# Substitution by substitution: a minibinder for the Obg domain

The target is the Obg domain of GTPase Obg from Chlamydia trachomatis serovar L2.

Target sequence: MFVDQITLELRAGKGGNGVVAWRKEKYLPKGGPYGGNGGNGGSILIETVTNMYSFEEYRNLRFLKADDGQAGASNNRTGRNGKDLVLKVPEGTLLRDAATGELIHDFTKDGERIVVCQGGRGGKGNVFFKTSTNRAPTKATPGKPGEIRLVELELKLI

Starting minibinder: MSEIMKKMLEGLEDEKIKYYIELPGVDEEEREKYMERIKEAFMESDDEDVEYTELVMVVDGNTLYVVAVNPSDGFIEALKRIQEEVEENQ

A model of the two together, with the target as the first chain:
Amino acid sequence: MFVDQITLELRAGKGGNGVVAWRKEKYLPKGGPYGGNGGNGGSILIETVTNMYSFEEYRNLRFLKADDGQAGASNNRTGRNGKDLVLKVPEGTLLRDAATGELIHDFTKDGERIVVCQGGRGGKGNVFFKTSTNRAPTKATPGKPGEIRLVELELKLI
Amino acid sequence: MSEIMKKMLEGLEDEKIKYYIELPGVDEEEREKYMERIKEAFMESDDEDVEYTELVMVVDGNTLYVVAVNPSDGFIEALKRIQEEVEENQ
């Protein structure tokens, strides 16, 4: 079956939250902030390949989601970034925003790759907010949401 | 146990003594107040018998999640008091 047009919801990953943490060591008069940043969410990319001739293998696909970033941890550990997701398409693919009809990209070359949905930024842990006047902050920020797009992929048949 | 609390605990050393609470239904202003009280109680707590103590707090919506590692008895009591206050305000 030849499939020359599909509609997909693309969901980039959310950034992981920053955390608030504190640590006191046995012989230190005061502890300090100890919470690390969250990791970035994974992005969704589209890349052209030469060994694909239609969207047939995607005919039952409705959405794709990249991984979320992991939350920060104590010990000032940054959370791992979510893995990016790469969607492969044939040369001659038109990418449109399905909600607006806008042409996002015209894929004309082998190995062409673009970011379509940006992963969300990781949040900051309380270590990030330490200053000379606020040496013990209670602040952390949430990770940001990743981009979500409804897209249309269409093959140019000439 | 909530999925957030499970993840907080997985990030900590398994063999240490832990005490944890969840404070649901706290808006941003209340949450900032409780976080500051918890930090102050933690900083004031004293435990000569452990190499370190650690406090971790995570916010998700209107819930504040708190885990203490190697907490003193005094700090545990402070957390219990705060938890009772939050329950009374529900």

Every structure here, and every gain, loss or tie in binding, is a computational estimate rather than a measurement.

## Step 1: E48→M, L55→Y, V56→R

E48→M, L55→Y and V56→R — predicted effect: unfavorable for binding. On the binder's second strand, Y55 keeps leucine's backbone pairing and packing with target W22, while R56 reaches target A21 and S74. M48 only grazes target K26. Meanwhile, binder K39 slips off target W22 and binder S45 loses a hydrogen bond to target K24, so the larger residues may disturb their neighbors. The starting sequence remains the working design.

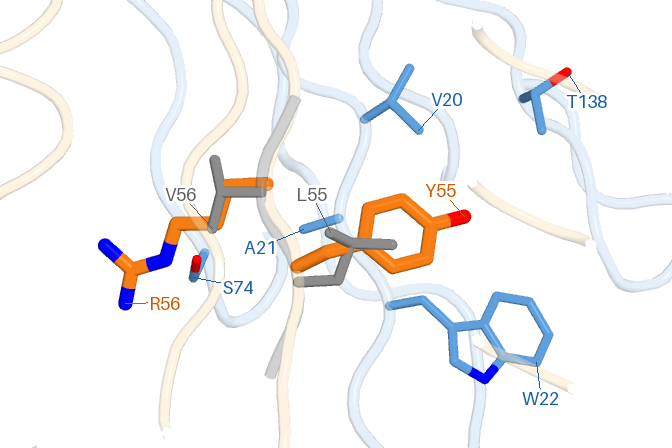
L55→Y and V56→R near target A21, W22 and S74, with old side chains gray, new ones orange and target residues blue. These views use one predicted model apiece and draw its polar contacts as dashes; the text follows the consensus of the predictions, so the two can differ.

## Step 2: M35→Y, K39→Y, V58→L

Following M35→Y, K39→Y and V58→L, the binder is predicted to bind more tightly. The tyrosines, on its second helix, inherit the packing against target V20, W22 and T138, though a hydrogen bond to target A136 goes. Where V58 merely brushed target V19, L58 rests against N17, V19 and A71. Leucine's extra reach plausibly helps, but is not tested alone. All three substitutions enter the working design.

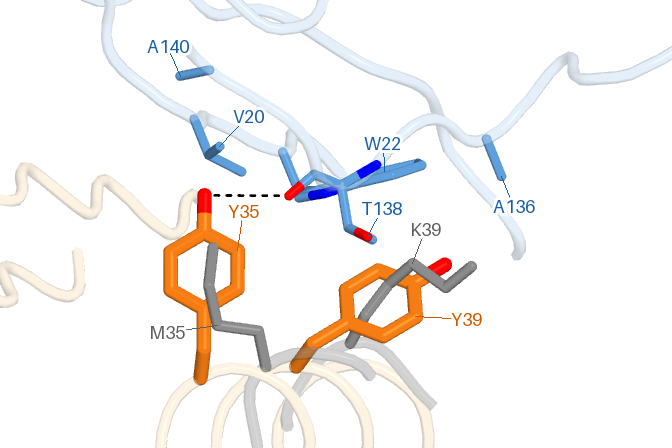
K39→Y and M35→Y beside target V20, W22, A136 and T138.

## Step 3: S45→T, D47→T, E51→K, E54→Y

The modeled complex suggests that S45→T, D47→T, E51→K and E54→Y leave binding about the same as in the working design. Salt bridges from binder D47 to target K24 and binder E54 to target R23 disappear. However, T47 leans on K24 and Y54 covers target R23, Y34 and S74, so packing may compensate. K51 preserves the backbone pairing with target K26. None of the substitutions is kept.

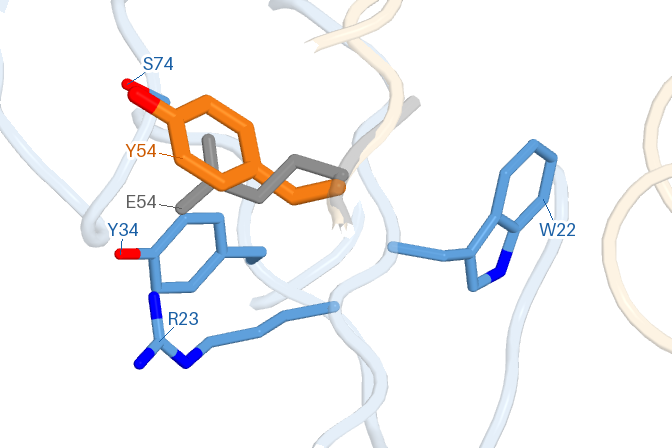
E54→Y with target R23, Y34 and S74.

## Step 4: S45→D, E54→D, M57→L

For S45→D, E54→D and M57→L, the computed effect on binding is unfavorable. The shorter D54 still forms a salt bridge with target R23 but no longer reaches Y34. Target K24 loses its hydrogen bond to the binder's serine side chain and its salt bridge to binder D47. L57 meets target V20 much as methionine did. The working design is unchanged.

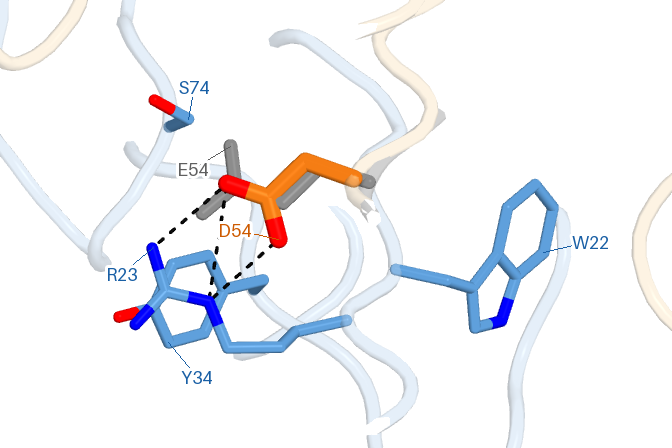
E54→D beside target R23, Y34 and S74.

## Step 5: Y39→K, T53→S

After Y39→K and T53→S, the binder is expected to bind about as tightly as the working design. K39 covers target W22 and T138, as tyrosine did, and recovers its hydrogen bond to the A136 backbone. S53 gives up packing against target K24 but stays paired with its backbone. Position 39 seems to accept either a ring or lysine's long hydrocarbon stem. Neither substitution is adopted.

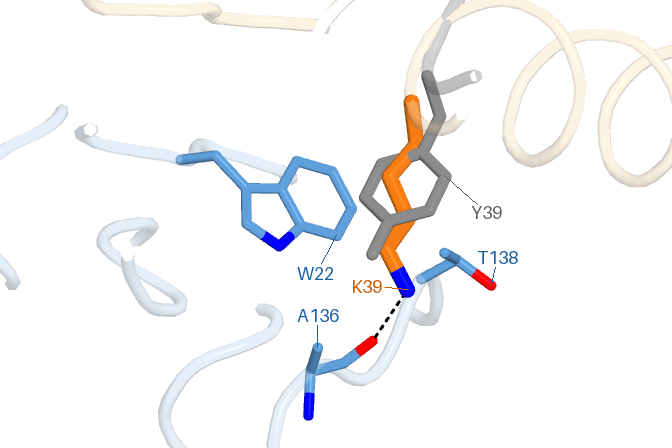
Y39→K near target W22, A136 and T138.

## Step 6: I17→N, Y35→M, M43→L, Q83→A

In the modeled complex, I17→N, Y35→M, M43→L and Q83→A make little difference to binding. Binder positions 17 and 83 have no lasting target contact before or after. M35 takes tyrosine's place against target V20, suggesting that the ring is dispensable. L43 only skims target K24 and K30, where methionine packed, while binder E48 gains a backbone hydrogen bond to target K26. The working design stands.

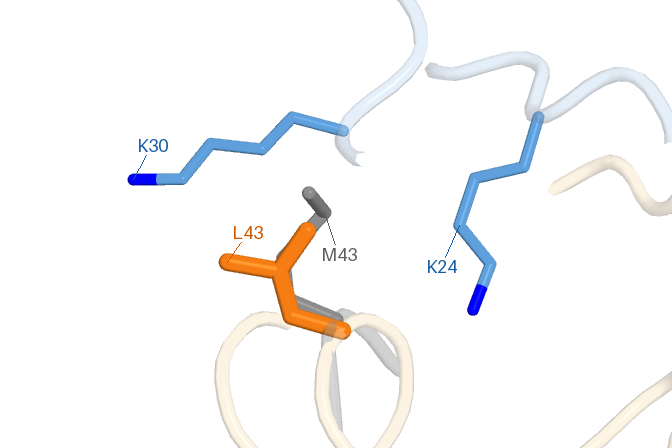
M43→L with target K24 and K30.

## Step 7: F42→L, E51→Q

F42→L with E51→Q — predicted effect: unfavorable for binding. Binder F42 lies against both target W22 and K24, whereas leucine holds only K24. The hydrogen bonds and salt bridges of the following binder loop also rearrange. Because Q51 maintains the backbone pairing with target K26, losing the aromatic contact with tryptophan is the likelier cause. Both substitutions are dropped.

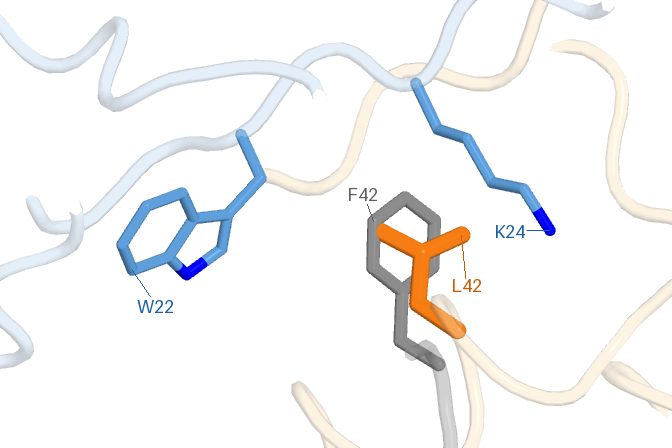
F42→L beside target W22 and K24.

## Step 8: Y35→I, L58→Y

Following Y35→I and L58→Y, predicted binding is about as tight as before. I35 touches target T138 instead of V20. Y58 occupies leucine's patch on target N17, V19 and A71 and adds a hydrogen bond to N17. That surface apparently has room for a ring, although the pair brings no net benefit and is not carried forward.

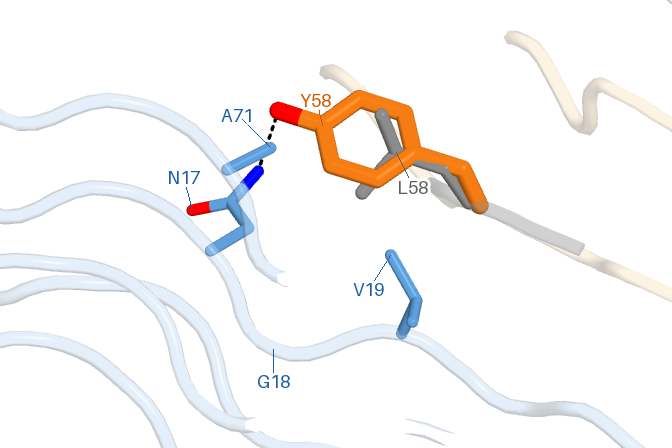
L58→Y with target N17, V19 and A71.

## Step 9: Y35→F, D49→S, T53→L, L58→K

The modeled complex suggests that Y35→F, D49→S, T53→L and L58→K greatly loosen binding. F35 still contacts target V20, and S49 stays clear of the target. L53 loses threonine's packing against target K24, which also loses bonds to binder S45 and D47. K58 leaves target N17 and hydrogen-bonds to the G72 backbone, placing a charge beside nonpolar V19 and A71. That charge, or the loss of strand-favoring threonine, could be costly. The set is discarded.

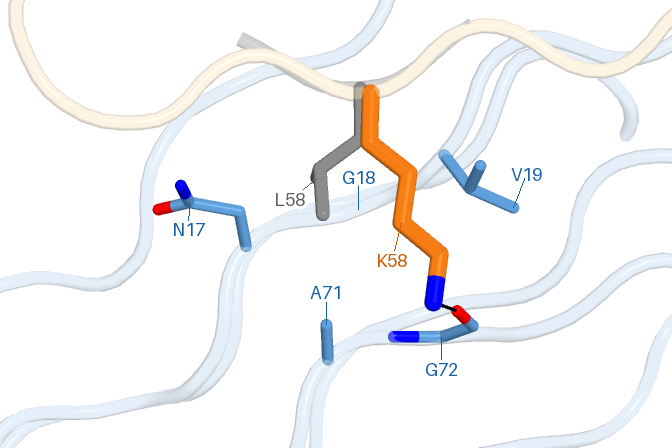
L58→K near target N17, V19, A71 and G72.

## Step 10: E32→Q, S45→W

For E32→Q and S45→W, the computed effect on binding is favorable. E32 had no stable target contact, but Q32 hydrogen-bonds to the backbone and side chain of target T138, perhaps because an amide can donate as well as accept. W45 retains only the backbone bond to target K24, whose salt bridge passes from binder D47 to D46. The two substitutions share the credit and join the working design.

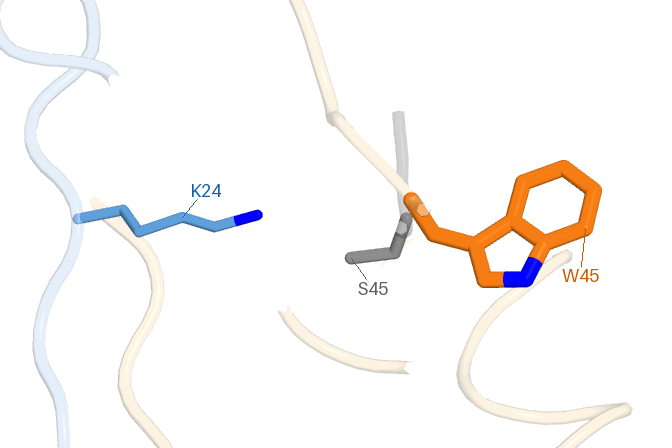
S45→W beside target K24.

## Step 11: E54→S, M57→Q

With E54→S and M57→Q, the binder is expected to bind less tightly. S54 still touches target R23 but forfeits the salt bridge, along with contacts to target Y34 and S74. Polar Q57 keeps the backbone pairing with target V20 but lacks methionine's packing there. The strand seems to depend on its side chains as well as its backbone, and the working design retains E54 and M57.

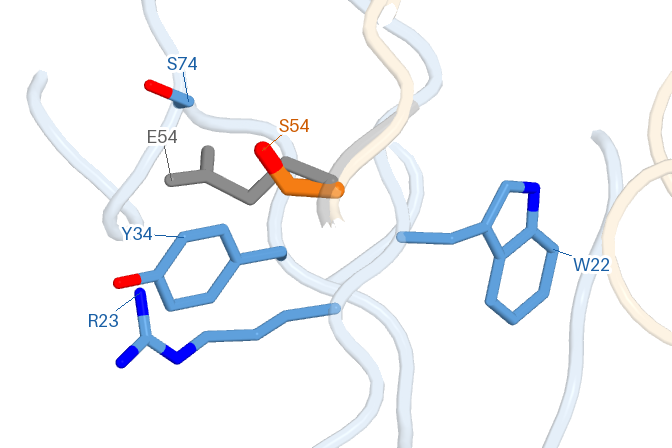
E54→S with target R23, Y34 and S74.

## Step 12: M43→A, T53→E

In the modeled complex, M43→A and T53→E weaken binding sharply. A43 touches target K30 but falls short of K24, and neighboring binder F42 lets go of K24 too. E53 keeps its backbone pairing with that lysine without gaining a salt bridge. Eroded packing around K24 may explain the drop, and neither substitution is kept.

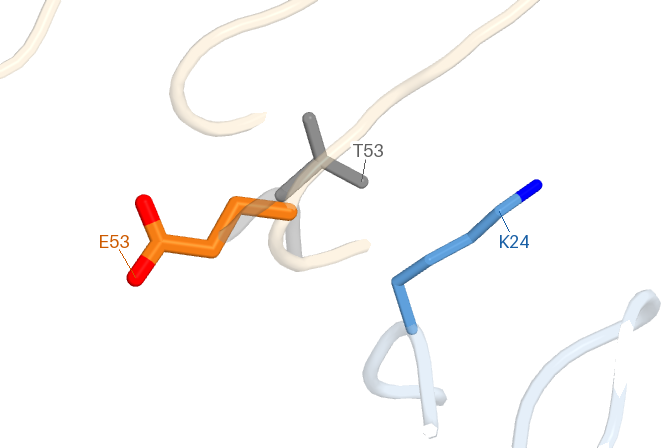
T53→E next to target K24.

## Step 13: E36→K, W45→D, E48→I, V56→Q

E36→K, W45→D, E48→I and V56→Q — predicted effect: unfavorable for binding. Position 36 loses a faint contact with target T138, Q56 trades target A21 for S74, and I48 settles against target K24 and K26. D45 keeps its backbone bond, but the salt bridge from binder D46 to K24 vanishes, as does a hydrogen bond from binder Q32 to T138. These losses may outweigh the new packing, and the working design stays.

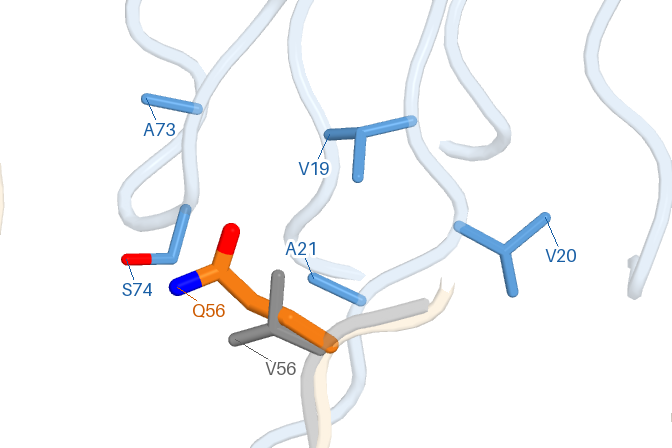
V56→Q near target V19, A21 and S74.

## Step 14: Q32→E, V59→P

Following Q32→E and V59→P, the binder is predicted to bind far less tightly. Its placement on the target becomes too uncertain to read contacts from. Previously, Q32 hydrogen-bonded to target T138 and the V59 backbone to target N17. Since earlier designs tolerated E32, suspicion falls on proline, which lacks a backbone NH and often disrupts strands. Both substitutions are rejected.

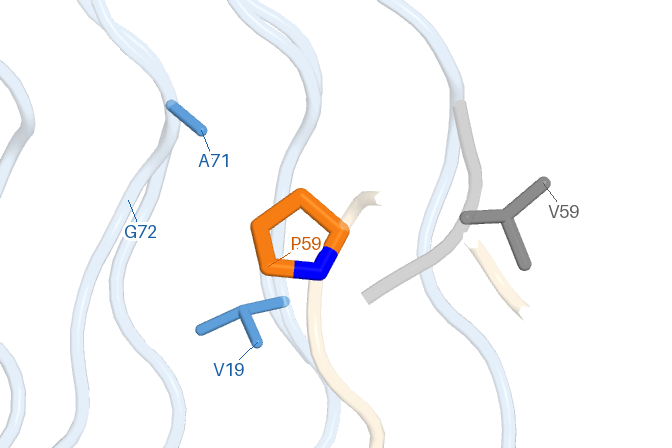
V59→P with target V19, A71 and G72.

## Step 15: K7→R, G11→E, V59→G, P71→V

The modeled complex suggests that K7→R, G11→E, V59→G and P71→V tighten binding. On the binder's first helix, R7 hydrogen-bonds to the backbone of target A71 in place of Q70. E11 replaces glycine's backbone bond to target R77 with a salt bridge and lies against target A73. G59 preserves the bond to target N17, and V71 has no steady contact. The helix looks the likeliest source of the gain, though nothing isolates it. All four are carried forward.

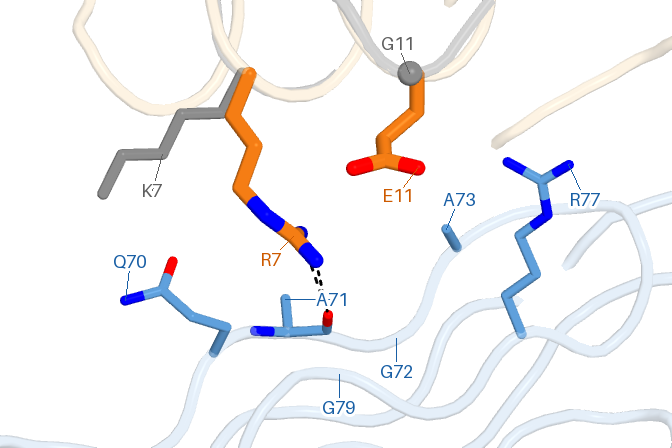
G11→E and K7→R beside target Q70, A71, A73 and R77.

## Step 16: E36→S, M43→D, T53→Q, M57→F

For E36→S, M43→D, T53→Q and M57→F, the computed effect on binding is strongly unfavorable. F57 adds packing against target W22, and Q53 against K24. Yet D43 largely abandons methionine's hold on target K24 and K30, and target T138 loses contacts with binder positions 32, 36 and 39. Those lysines may want a long nonpolar partner here more than an opposite charge, though the other substitutions could also hurt. None is kept.

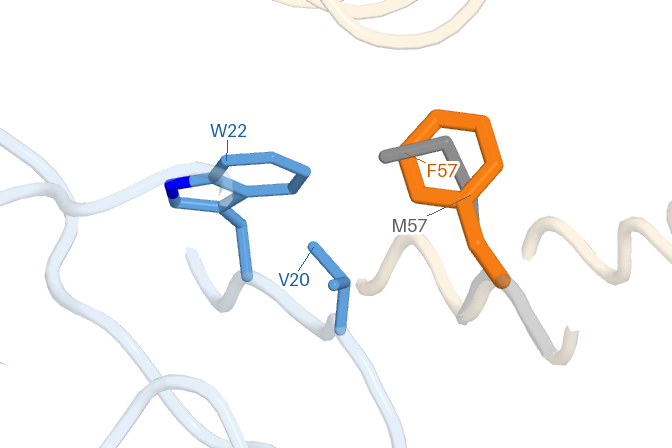
M57→F with target V20 and W22.

## Step 17: R7→T, M43→Q, V56→Q, M57→V

After R7→T, M43→Q, V56→Q and M57→V, weaker binding is expected. T7 no longer reaches target A71, and Q43 exchanges packing against target K24 and K30 for a hydrogen bond to the K30 backbone. V57 stays paired with target V20 but stops packing against it. Q56's added contact with target V19 apparently cannot make up the difference, and the working design holds.

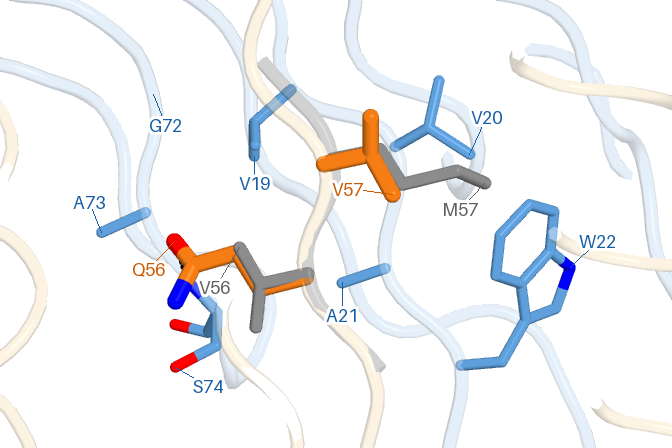
V56→Q and M57→V near target V19, V20, A21 and W22.

## Step 18: Q32→N, Y35→E, F42→I, L55→V

In the modeled complex, Q32→N, Y35→E, F42→I and L55→V loosen binding substantially. I42 loses all of phenylalanine's contacts with target W22 and K24. The shorter N32 misses the backbone of target T138, while E35 leaves T138 and sets a charge against target V20. V55 keeps its backbone pairing with W22. A poorer fit along the second helix is the probable cause, and the set is dropped.

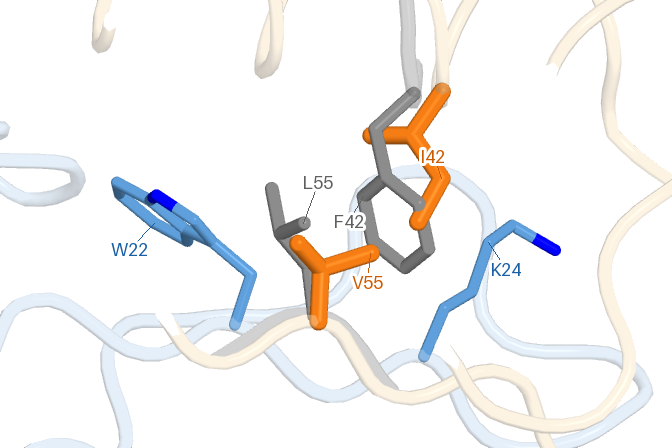
L55→V and F42→I beside target W22 and K24.

## The resulting design

The best design combines steps 2, 10 and 15: K7→R, G11→E, E32→Q, M35→Y, K39→Y, S45→W, V58→L, V59→G and P71→V. It is predicted to bind far better than the start, and its interface is modeled with confidence.

Final sequence: MSEIMKRMLEELEDEKIKYYIELPGVDEEERQKYYERIYEAFMEWDDEDVEYTELVMLGDGNTLYVVAVNVSDGFIEALKRIQEEVEENQ

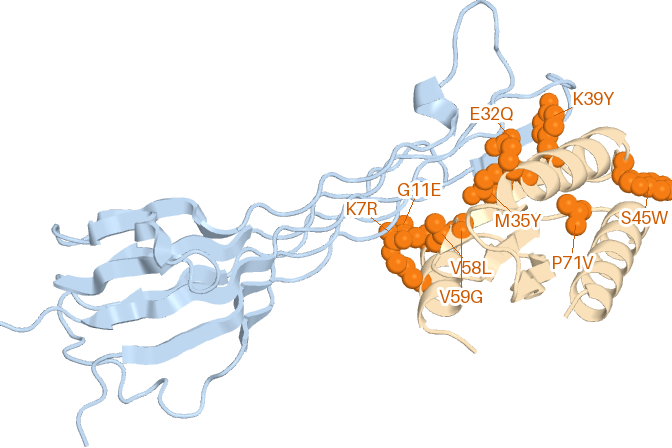
The whole final complex, with the target pale blue, the binder pale orange and side chains that differ from the start as orange spheres.

## What this target wants from a binder

The predictions favor a binder whose backbone at positions 51, 53, 55 and 57 pairs with target K26, K24, W22 and V20. Along that stretch, they favor threonine at 53, glutamate at 54 to reach target R23 and Y34, valine at 56 against target A21, methionine at 57 over V20, and leucine at 58 against target V19 and A71. Serine at 53 and tyrosine at 54 or 58 appear tolerated.

The helices supply most of the rest. The favored designs put aromatic F42 against target W22 and K24, long nonpolar M43 against target K24 and K30, and the amide of Q32 at target T138. Binder positions 35 and 39 accept several side chains with ample nonpolar surface. Binder R7 hydrogen-bonds to target A71, while acidic E11 and the loop's D46 pair with target R77 and K24.

The predictions disfavor proline at 59, aliphatic replacements at 42, alanine or aspartate at 43, aspartate at 45, larger residues at 53 or 56, shorter ones at 54, and lysine at 58. Each appeared alongside other substitutions, so these cautions are inferences. Overall, the favored designs preserve the strand pairing and the packing around target W22 and K24 while adding contacts at the edges of the site.